Scientist: The target is an SCP2 sterol-binding domain-containing protein from Acidithiobacillus: MERFLSIPWMEAYAAHCSADEALAAALKGFNASIEYGWLDTDYPNVYLTLVNGLPHGVTETLPKKAQLRVHASRETWMRIHQRELSGKKAFLTQQLQFRGSMLTLLKYMDPFNATFRRMGDIPANF

The starting nanobody, numbered sequentially along its chain, is: EVQLVESGGGLVQPGGSLRLSCTTSTSGHIVLLMGWYRQAPGKQRELVASITYDGDTAYADSMKGRFTISRDNARNTVFLEMNNLTTEDTAVYYCNAFVALSDEETEYYWGQGTQVTVSS

Predicted complex (target, then binder):
Amino acid sequence: MERFLSIPWMEAYAAHCSADEALAAALKGFNASIEYGWLDTDYPNVYLTLVNGLPHGVTETLPKKAQLRVHASRETWMRIHQRELSGKKAFLTQQLQFRGSMLTLLKYMDPFNATFRRMGDIPANF
Amino acid sequence: EVQLVESGGGLVQPGGSLRLSCTTSTSGHIVLLMGWYRQAPGKQRELVASITYDGDTAYADSMKGRFTISRDNARNTVFLEMNNLTTEDTAVYYCNAFVALSDEETEYYWGQGTQVTVSS
């Protein structure tokens, strides 16, 4: 069982999400790196690169900017993983804090929020 | 610079109503999410309600149909209609906004707060 938002965890999660045809279609056209991070731990950020909505690599170092950055506390990530808190509600209540390009946020926020429901399909330690 | 200005707070008797408003003073920026939070003395700040640019809403469970959030996108203004107020609603109410500063930059902002006091 891998740590939540570790490279091996993110690789499994990204592969799982890409197998969902409806989600892959909703993310078509998204070409960017996504920073996943923490508000209250010193765990490293992890970066998922998508090309046309499909996974193209996972790193802990991004030499350029991430077009979408999402951070939460450890407790919030646990509640999302346990499906006690949806991505949409976590965004609306600012338990997930987003930053990034305006066009990315406006166009892809809904499909991106839907990806959080899939996190509970991949076992994790926190 | 982005500034949030709350208004509409004040003293009201139990069972009464208030309407709060908050304007984000920034021309031309899209405000992606606006919301109301409150903090009573000795307590943590808590969500009251929030609303996206597209009109999606969230409410804290304790508000249970007593409060209604709405927004005017043209004026970057959010409203909170508060009905059937009780002394437990006494708090400083803070406006919050998630603002697109440019095509590539977004940031969160807080107002300075407006006092709501429910007392007989």
């Amino acid at each position: 069982m891998e740590r939540f938002l570790s490279i091996p965890w993110m690789e499994a999660y990204a592969a799982h999400c890409s197998a969902d045809e409806a989600l892959a279609a909703a993310l078509k056209g998204f070409n960017a790196s996504i920073e996943y991070g923490w508000l209250d731990t010193d765990y490293p950020n992890v970066y998922l690169t998508l090309v046309n909505g499909l996974p193209h690599g996972v790193t802990e170092t991004l030499p350029k900017k991430a077009q979408l950055r999402v951070h939460a506390s450890r407790e919030t990530w646990m509640r999302i993983h346990q499906r006690e808190l949806s991505g949409k509600k976590a965004f609306l209540t600012q338990q997930l804090q987003f930053r990034g390009s305006m066009l990315t946020l406006l166009k892809y926020m809904d499909p991106f929020n839907a990806t959080f429901r899939r996190m509970g399909d991949i076992p994790a330690n926190f | 610079e982005v500034q949030l200005v709350e208004s509409g707070g004040g003293l009201v008797q139990p069972g009464g109503s208030l309407r709060l408003s908050c304007t984000t003073s920034t021309s031309g920026h899209i405000v992606l999410l606006m919301g109301w939070y409150r903090q009573a003395p000795g307590k943590q700040r808590e969500l009251v309600a929030s609303i996206t640019y597209d009109g999606d809403t969230a409410y804290a469970d304790s508000m249970k149909g007593r409060f209604t959030i709405s927004r005017d996108n043209a004026r970057n203004t959010v409203f909170l209609e508060m009905n059937n107020l009780t002394t437990e609603d006494t708090a400083v109410y803070y406006c919050n906004a998630f603002v697109a500063l440019s095509d590539e930059e977004t940031e969160y902002y807080w107002g300075q707060g407006t006092q709501v006091t429910v007392s007989s």

Colleague: All structures and binding effects here are computed predictions, not measurements.

Scientist: What do the nanobody mutations D56E and T106S do?

Colleague: They are predicted to impair binding severely. Originally, D56 forms a salt bridge with target K88, while T106 hydrogen-bonds to target G100's backbone and touches L105. The variant has no reliable pose, leaving the cause unclear.

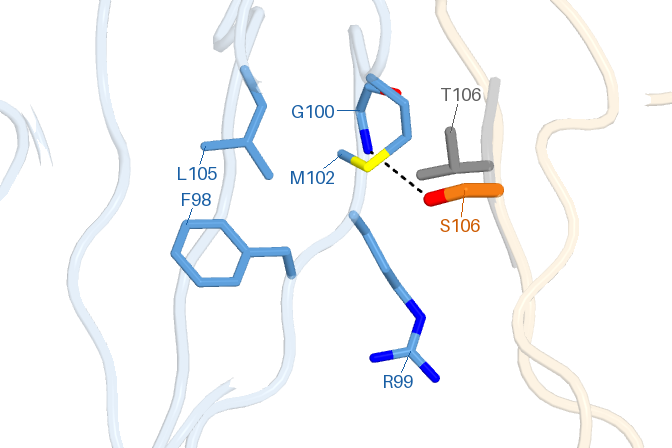
T106S near target G100 and L105, with old side chains gray, new ones orange and target residues blue. Each close-up shows one of several predicted models, with close polar atoms joined by dashes; only those that persist from model to model count as bonds in the text.

Scientist: What about S50N with A58P, in CDR2?

Colleague: Predicted binding is greatly impaired. In the baseline, S50 hydrogen-bonds to target L92's backbone and A58 rests against that leucine. Bulkier asparagine or rigid proline could disturb this fit, but the variant's placement is uncertain.

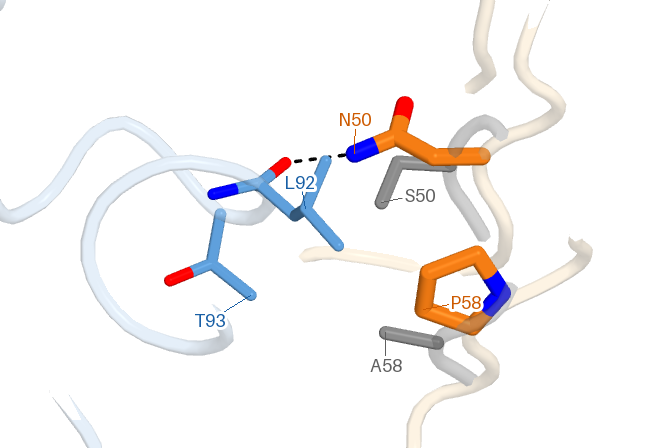
S50N and A58P beside target L92 and T93.

Scientist: And L32I, T52L, F98L and T106S together?

Colleague: This variant is predicted to improve binding greatly and becomes the baseline. L52 reaches target F91 and M109 as well as L92, plausibly because leucine suits this hydrophobic patch better than threonine. Nanobody I32, L98 and S106 all trade target L105 for M102, and S106 keeps the backbone bond. No single mutation can take the credit.

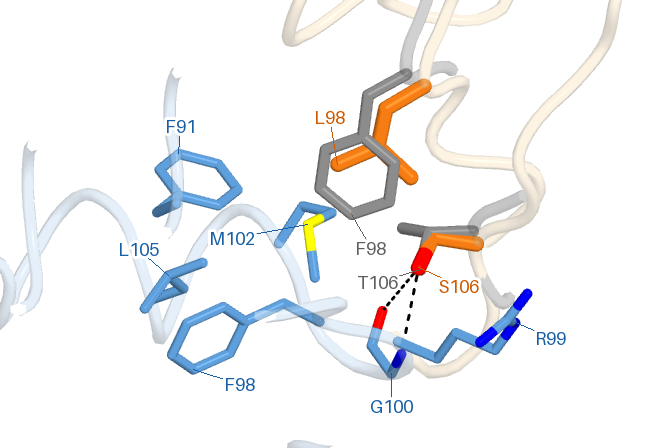
F98L and T106S near target F91, G100, M102 and L105.

Scientist: How does L52I compare?

Colleague: It is predicted to impair binding. Isoleucine keeps target F91 and L92 but swaps M109 for L106, and nanobody E105 loses a salt bridge to target K65. Side-chain shape apparently matters alongside hydrophobicity.

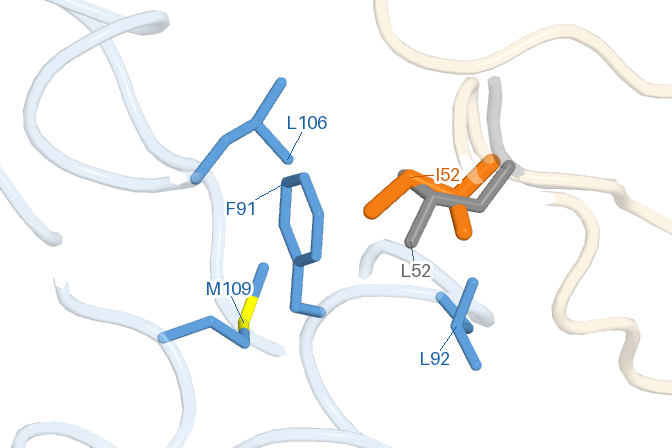
L52I among target F91, L92, L106 and M109.

Scientist: What happens with N96I and E107D, in CDR3?

Colleague: They should impair binding sharply, by prediction. Isoleucine cannot make N96's hydrogen bond to target Q94, and the shorter D107 loses the salt bridge to target R99. Either loss could matter.

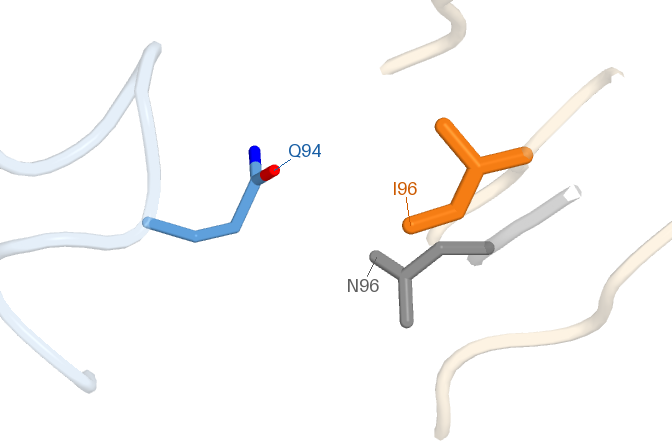
N96I beside target Q94.

Scientist: Suppose we combine S50Y and L52V?

Colleague: The pair is predicted to impair binding heavily, and no dependable pose emerges. Tyrosine may crowd serine's place against target L92's backbone, while valine offers the hydrophobic patch less reach.

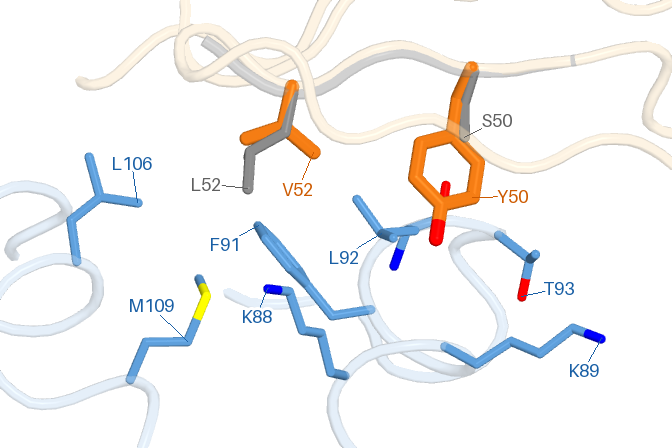
S50Y and L52V near target F91 and L92, with the variant laid onto the baseline's pose.

Scientist: What about N96S alone?

Colleague: Predicted binding is essentially unchanged. Serine's hydroxyl preserves the hydrogen bond to target Q94. The baseline keeps N96.

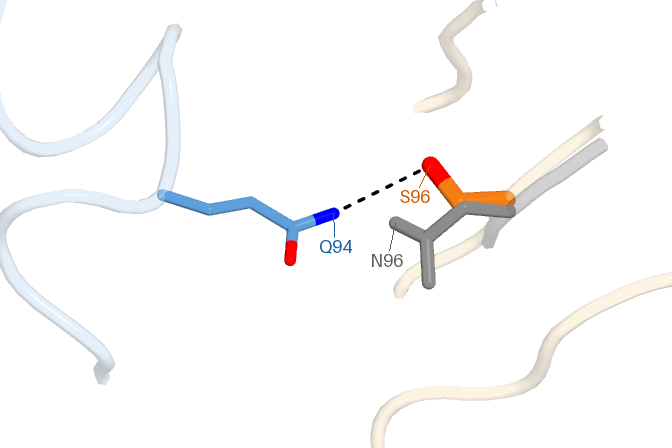
N96S next to target Q94.

Scientist: And D56E, A58I, N96K and E107Q?

Colleague: Together they are predicted to impair binding markedly. E56 keeps the bridge to target K88, I58 adds target K89 and T93, and K96 still bonds to target Q94. However, neutral Q107 only grazes target R99. That lost charge pair is one possible cause among four changes.

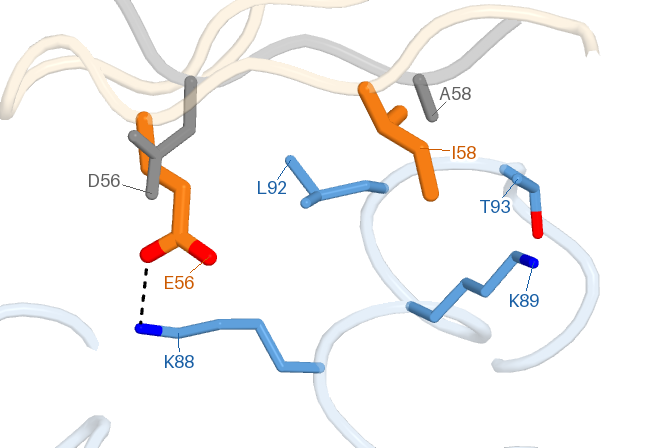
D56E and A58I near target K88, K89, L92 and T93.

Scientist: How do L33R and L52M fare?

Colleague: Binding is predicted to be much impaired. In CDR1, L33's packing on target F91 and L92 gives way to arginine's hydrogen bonds with their backbones and Q94, while M52 loses target M109. Burying a charge there may cost more than the bonds return.

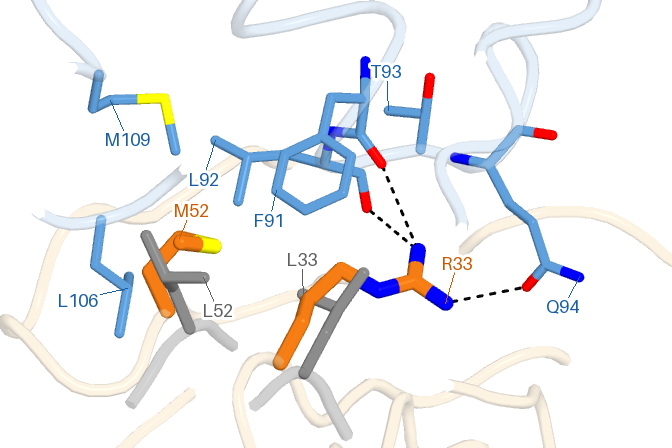
L33R and L52M near target F91, L92, Q94 and M109.

Scientist: What follows from D103W with Y108D?

Colleague: They are predicted to impair binding. W103 retains the backbone bond to target S101. Y108 lies across target Q94, Q97 and R99 and bonds to target F98's backbone; aspartate replaces all that with a bridge to R99, which nanobody E107 loses. That seems a poor exchange.

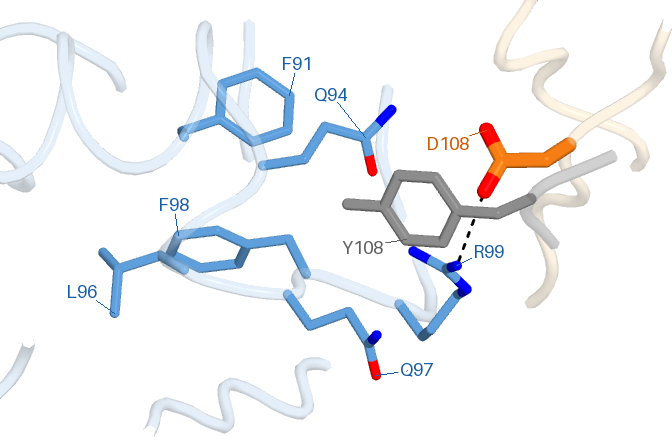
Y108D near target Q94, Q97, F98 and R99.

Scientist: And E105H by itself?

Colleague: The prediction is impaired binding. Glutamate pairs with target K65 and R69, whereas the largely neutral histidine only brushes R69 and G100. Nanobody E104 takes over K65, apparently without compensating, and CDR3 loses packing on target M102.

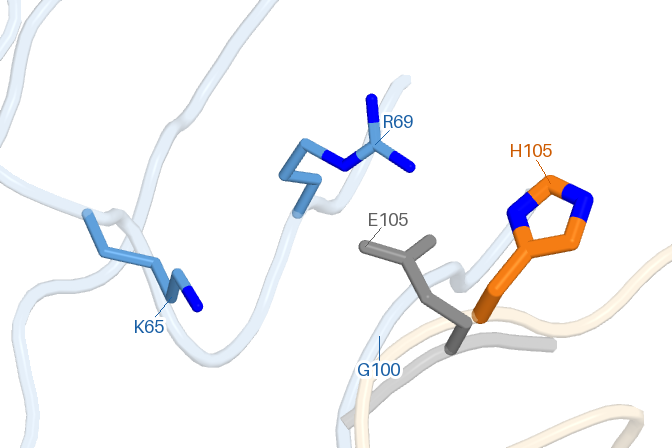
E105H near target K65, R69 and G100.

Scientist: What about S50T with S106Y?

Colleague: This variant is predicted to impair binding substantially. T50 keeps its bond to target L92, and Y106 adds backbone bonds to target F98 and R99. Yet nanobody L33 and L52 both lose target F91, so the extra bulk may displace important packing.

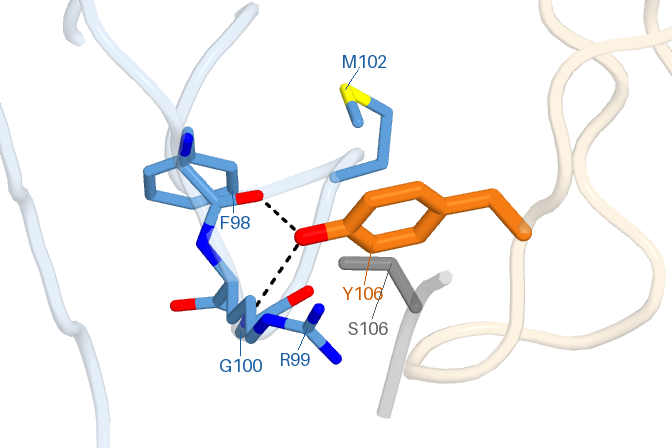
S106Y beside target F98, R99, G100 and M102.

Scientist: And the combination S50R, L52V, S106H and Y108P?

Colleague: It is predicted to impair binding drastically, with no trustworthy pose. Both small serines, which bond to target backbone, become bulky, L52 shrinks, and proline removes Y108's aromatic ring. Their effects cannot be separated.

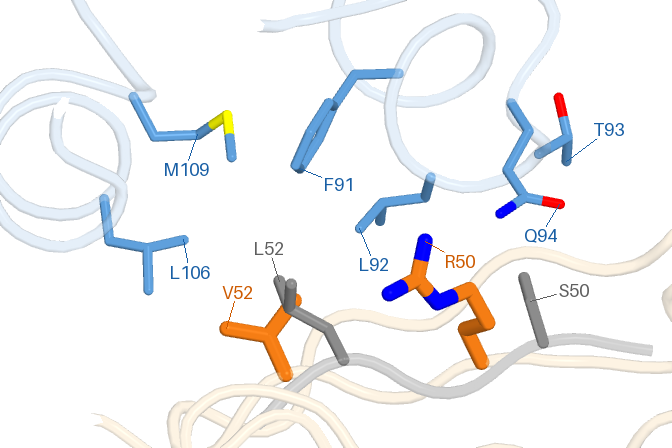
S50R and L52V near target F91, L92 and T93.

Scientist: What do M34R, E104D, E105D and E107D do?

Colleague: They are expected to impair binding. Position 34 makes no lasting target contact either way. D104 gains target K65, D105 keeps only target R69, and D107 this time holds target R99. With the charges still paired, contacts don't explain the decline.

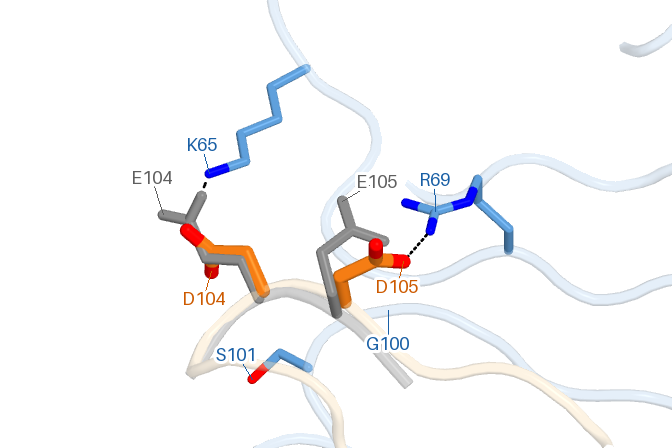
E104D and E105D near target K65 and R69.

Scientist: How about D56L and A58V?

Colleague: They are predicted to improve binding, and both join the baseline. L56 gives up the bridge to target K88 and leans on L92, while V58 extends from target L92 to K89 and T93. Covering this helix may outweigh an exposed salt bridge. Elsewhere, nanobody Y53 meets target L106, L52 loses target M109, and E104 replaces E105 at target K65.

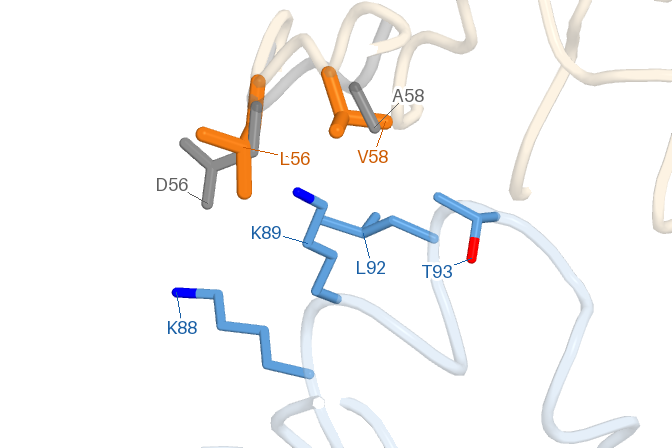
D56L and A58V beside target K88, K89, L92 and T93.

Scientist: What does E105L do there?

Colleague: It is predicted to impair binding strongly. The bridge to target R69 disappears, and leucine scarcely reaches target G100. As with histidine, the missing negative charge is the likely reason.

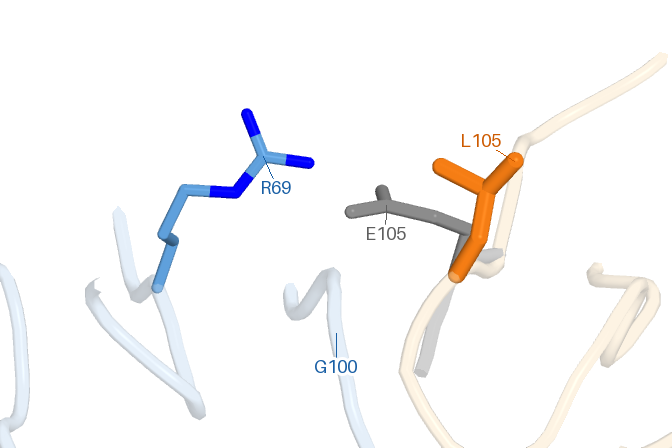
E105L near target R69 and G100.

Scientist: And L33V, L52S, L56S and E105N?

Colleague: Predicted binding is badly impaired. V33 keeps target F91 and L92, but S52 nearly loses contact, S56 trades target L92 for a hydrogen bond to K88, and N105 drops target R69. Lost packing and lost charge probably both contribute.

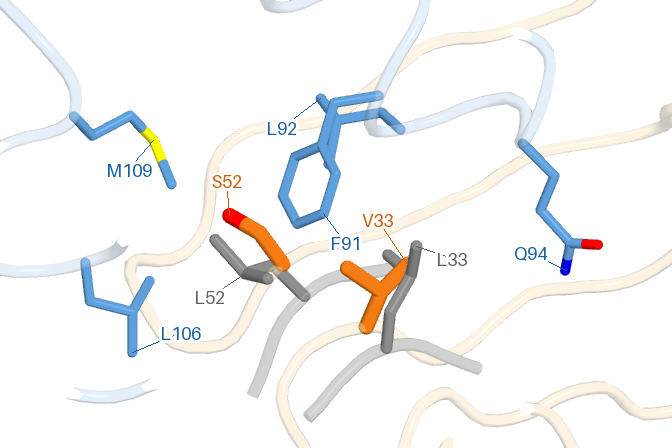
L33V and L52S near target F91 and L92.

Scientist: What about N96S on the current baseline?

Colleague: Here it is predicted to improve binding, and is kept. Serine bonds to target Q94 just as asparagine does, so the contacts don't reveal why a previously neutral mutation now helps.

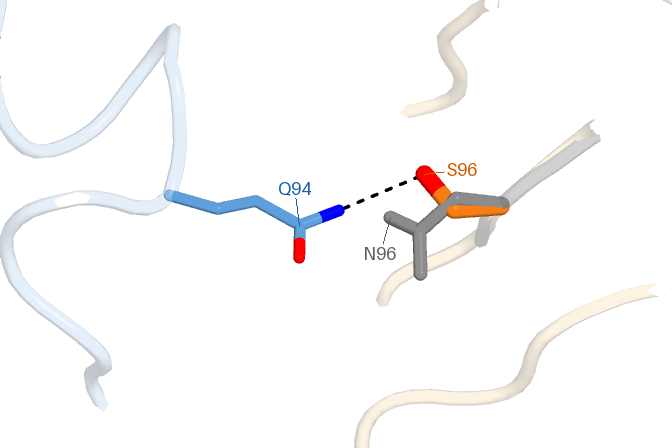
N96S beside target Q94.

Scientist: Which design comes out best overall?

Colleague: This last variant, carrying L32I, T52L, D56L, A58V, N96S, F98L and T106S. Its modelled interface is confident, and it is predicted to bind far better than the start: EVQLVESGGGLVQPGGSLRLSCTTSTSGHIVILMGWYRQAPGKQRELVASILYDGLTVYADSMKGRFTISRDNARNTVFLEMNNLTTEDTAVYYCSALVALSDEESEYYWGQGTQVTVSS

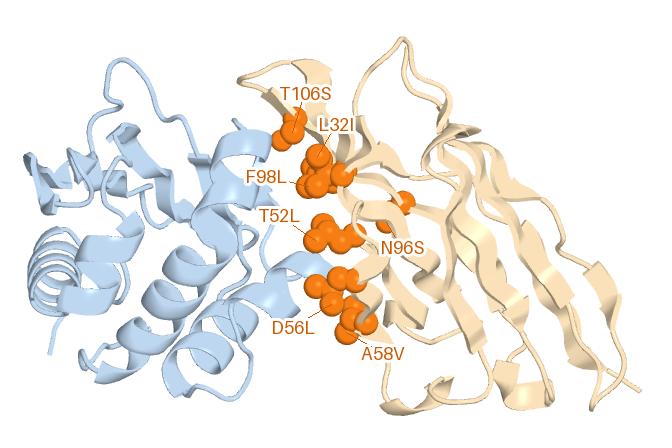
The final complex, with target pale blue, nanobody pale orange and side chains differing from the start as orange spheres.

Scientist: So what does this target want from a binder?

Colleague: The predictions favor aliphatic side chains at nanobody positions 32, 33, 52, 56, 58 and 98, covering target F91, L92, M102 and L106, with leucine preferred to isoleucine at 52. They favor serines at 50 and 106 for target backbone bonds, and a small polar residue at 96 for target Q94. Glutamates at 104, 105 and 107 meet target K65, R69 and R99, while Y108 lies along the target strand.

The clearest thing to avoid is removing the charge at 105. Bulk at 50 or 106, arginine at 33, small residues at 52 and replacing E107 or Y108 also look unfavorable, though that evidence comes only from combined mutations.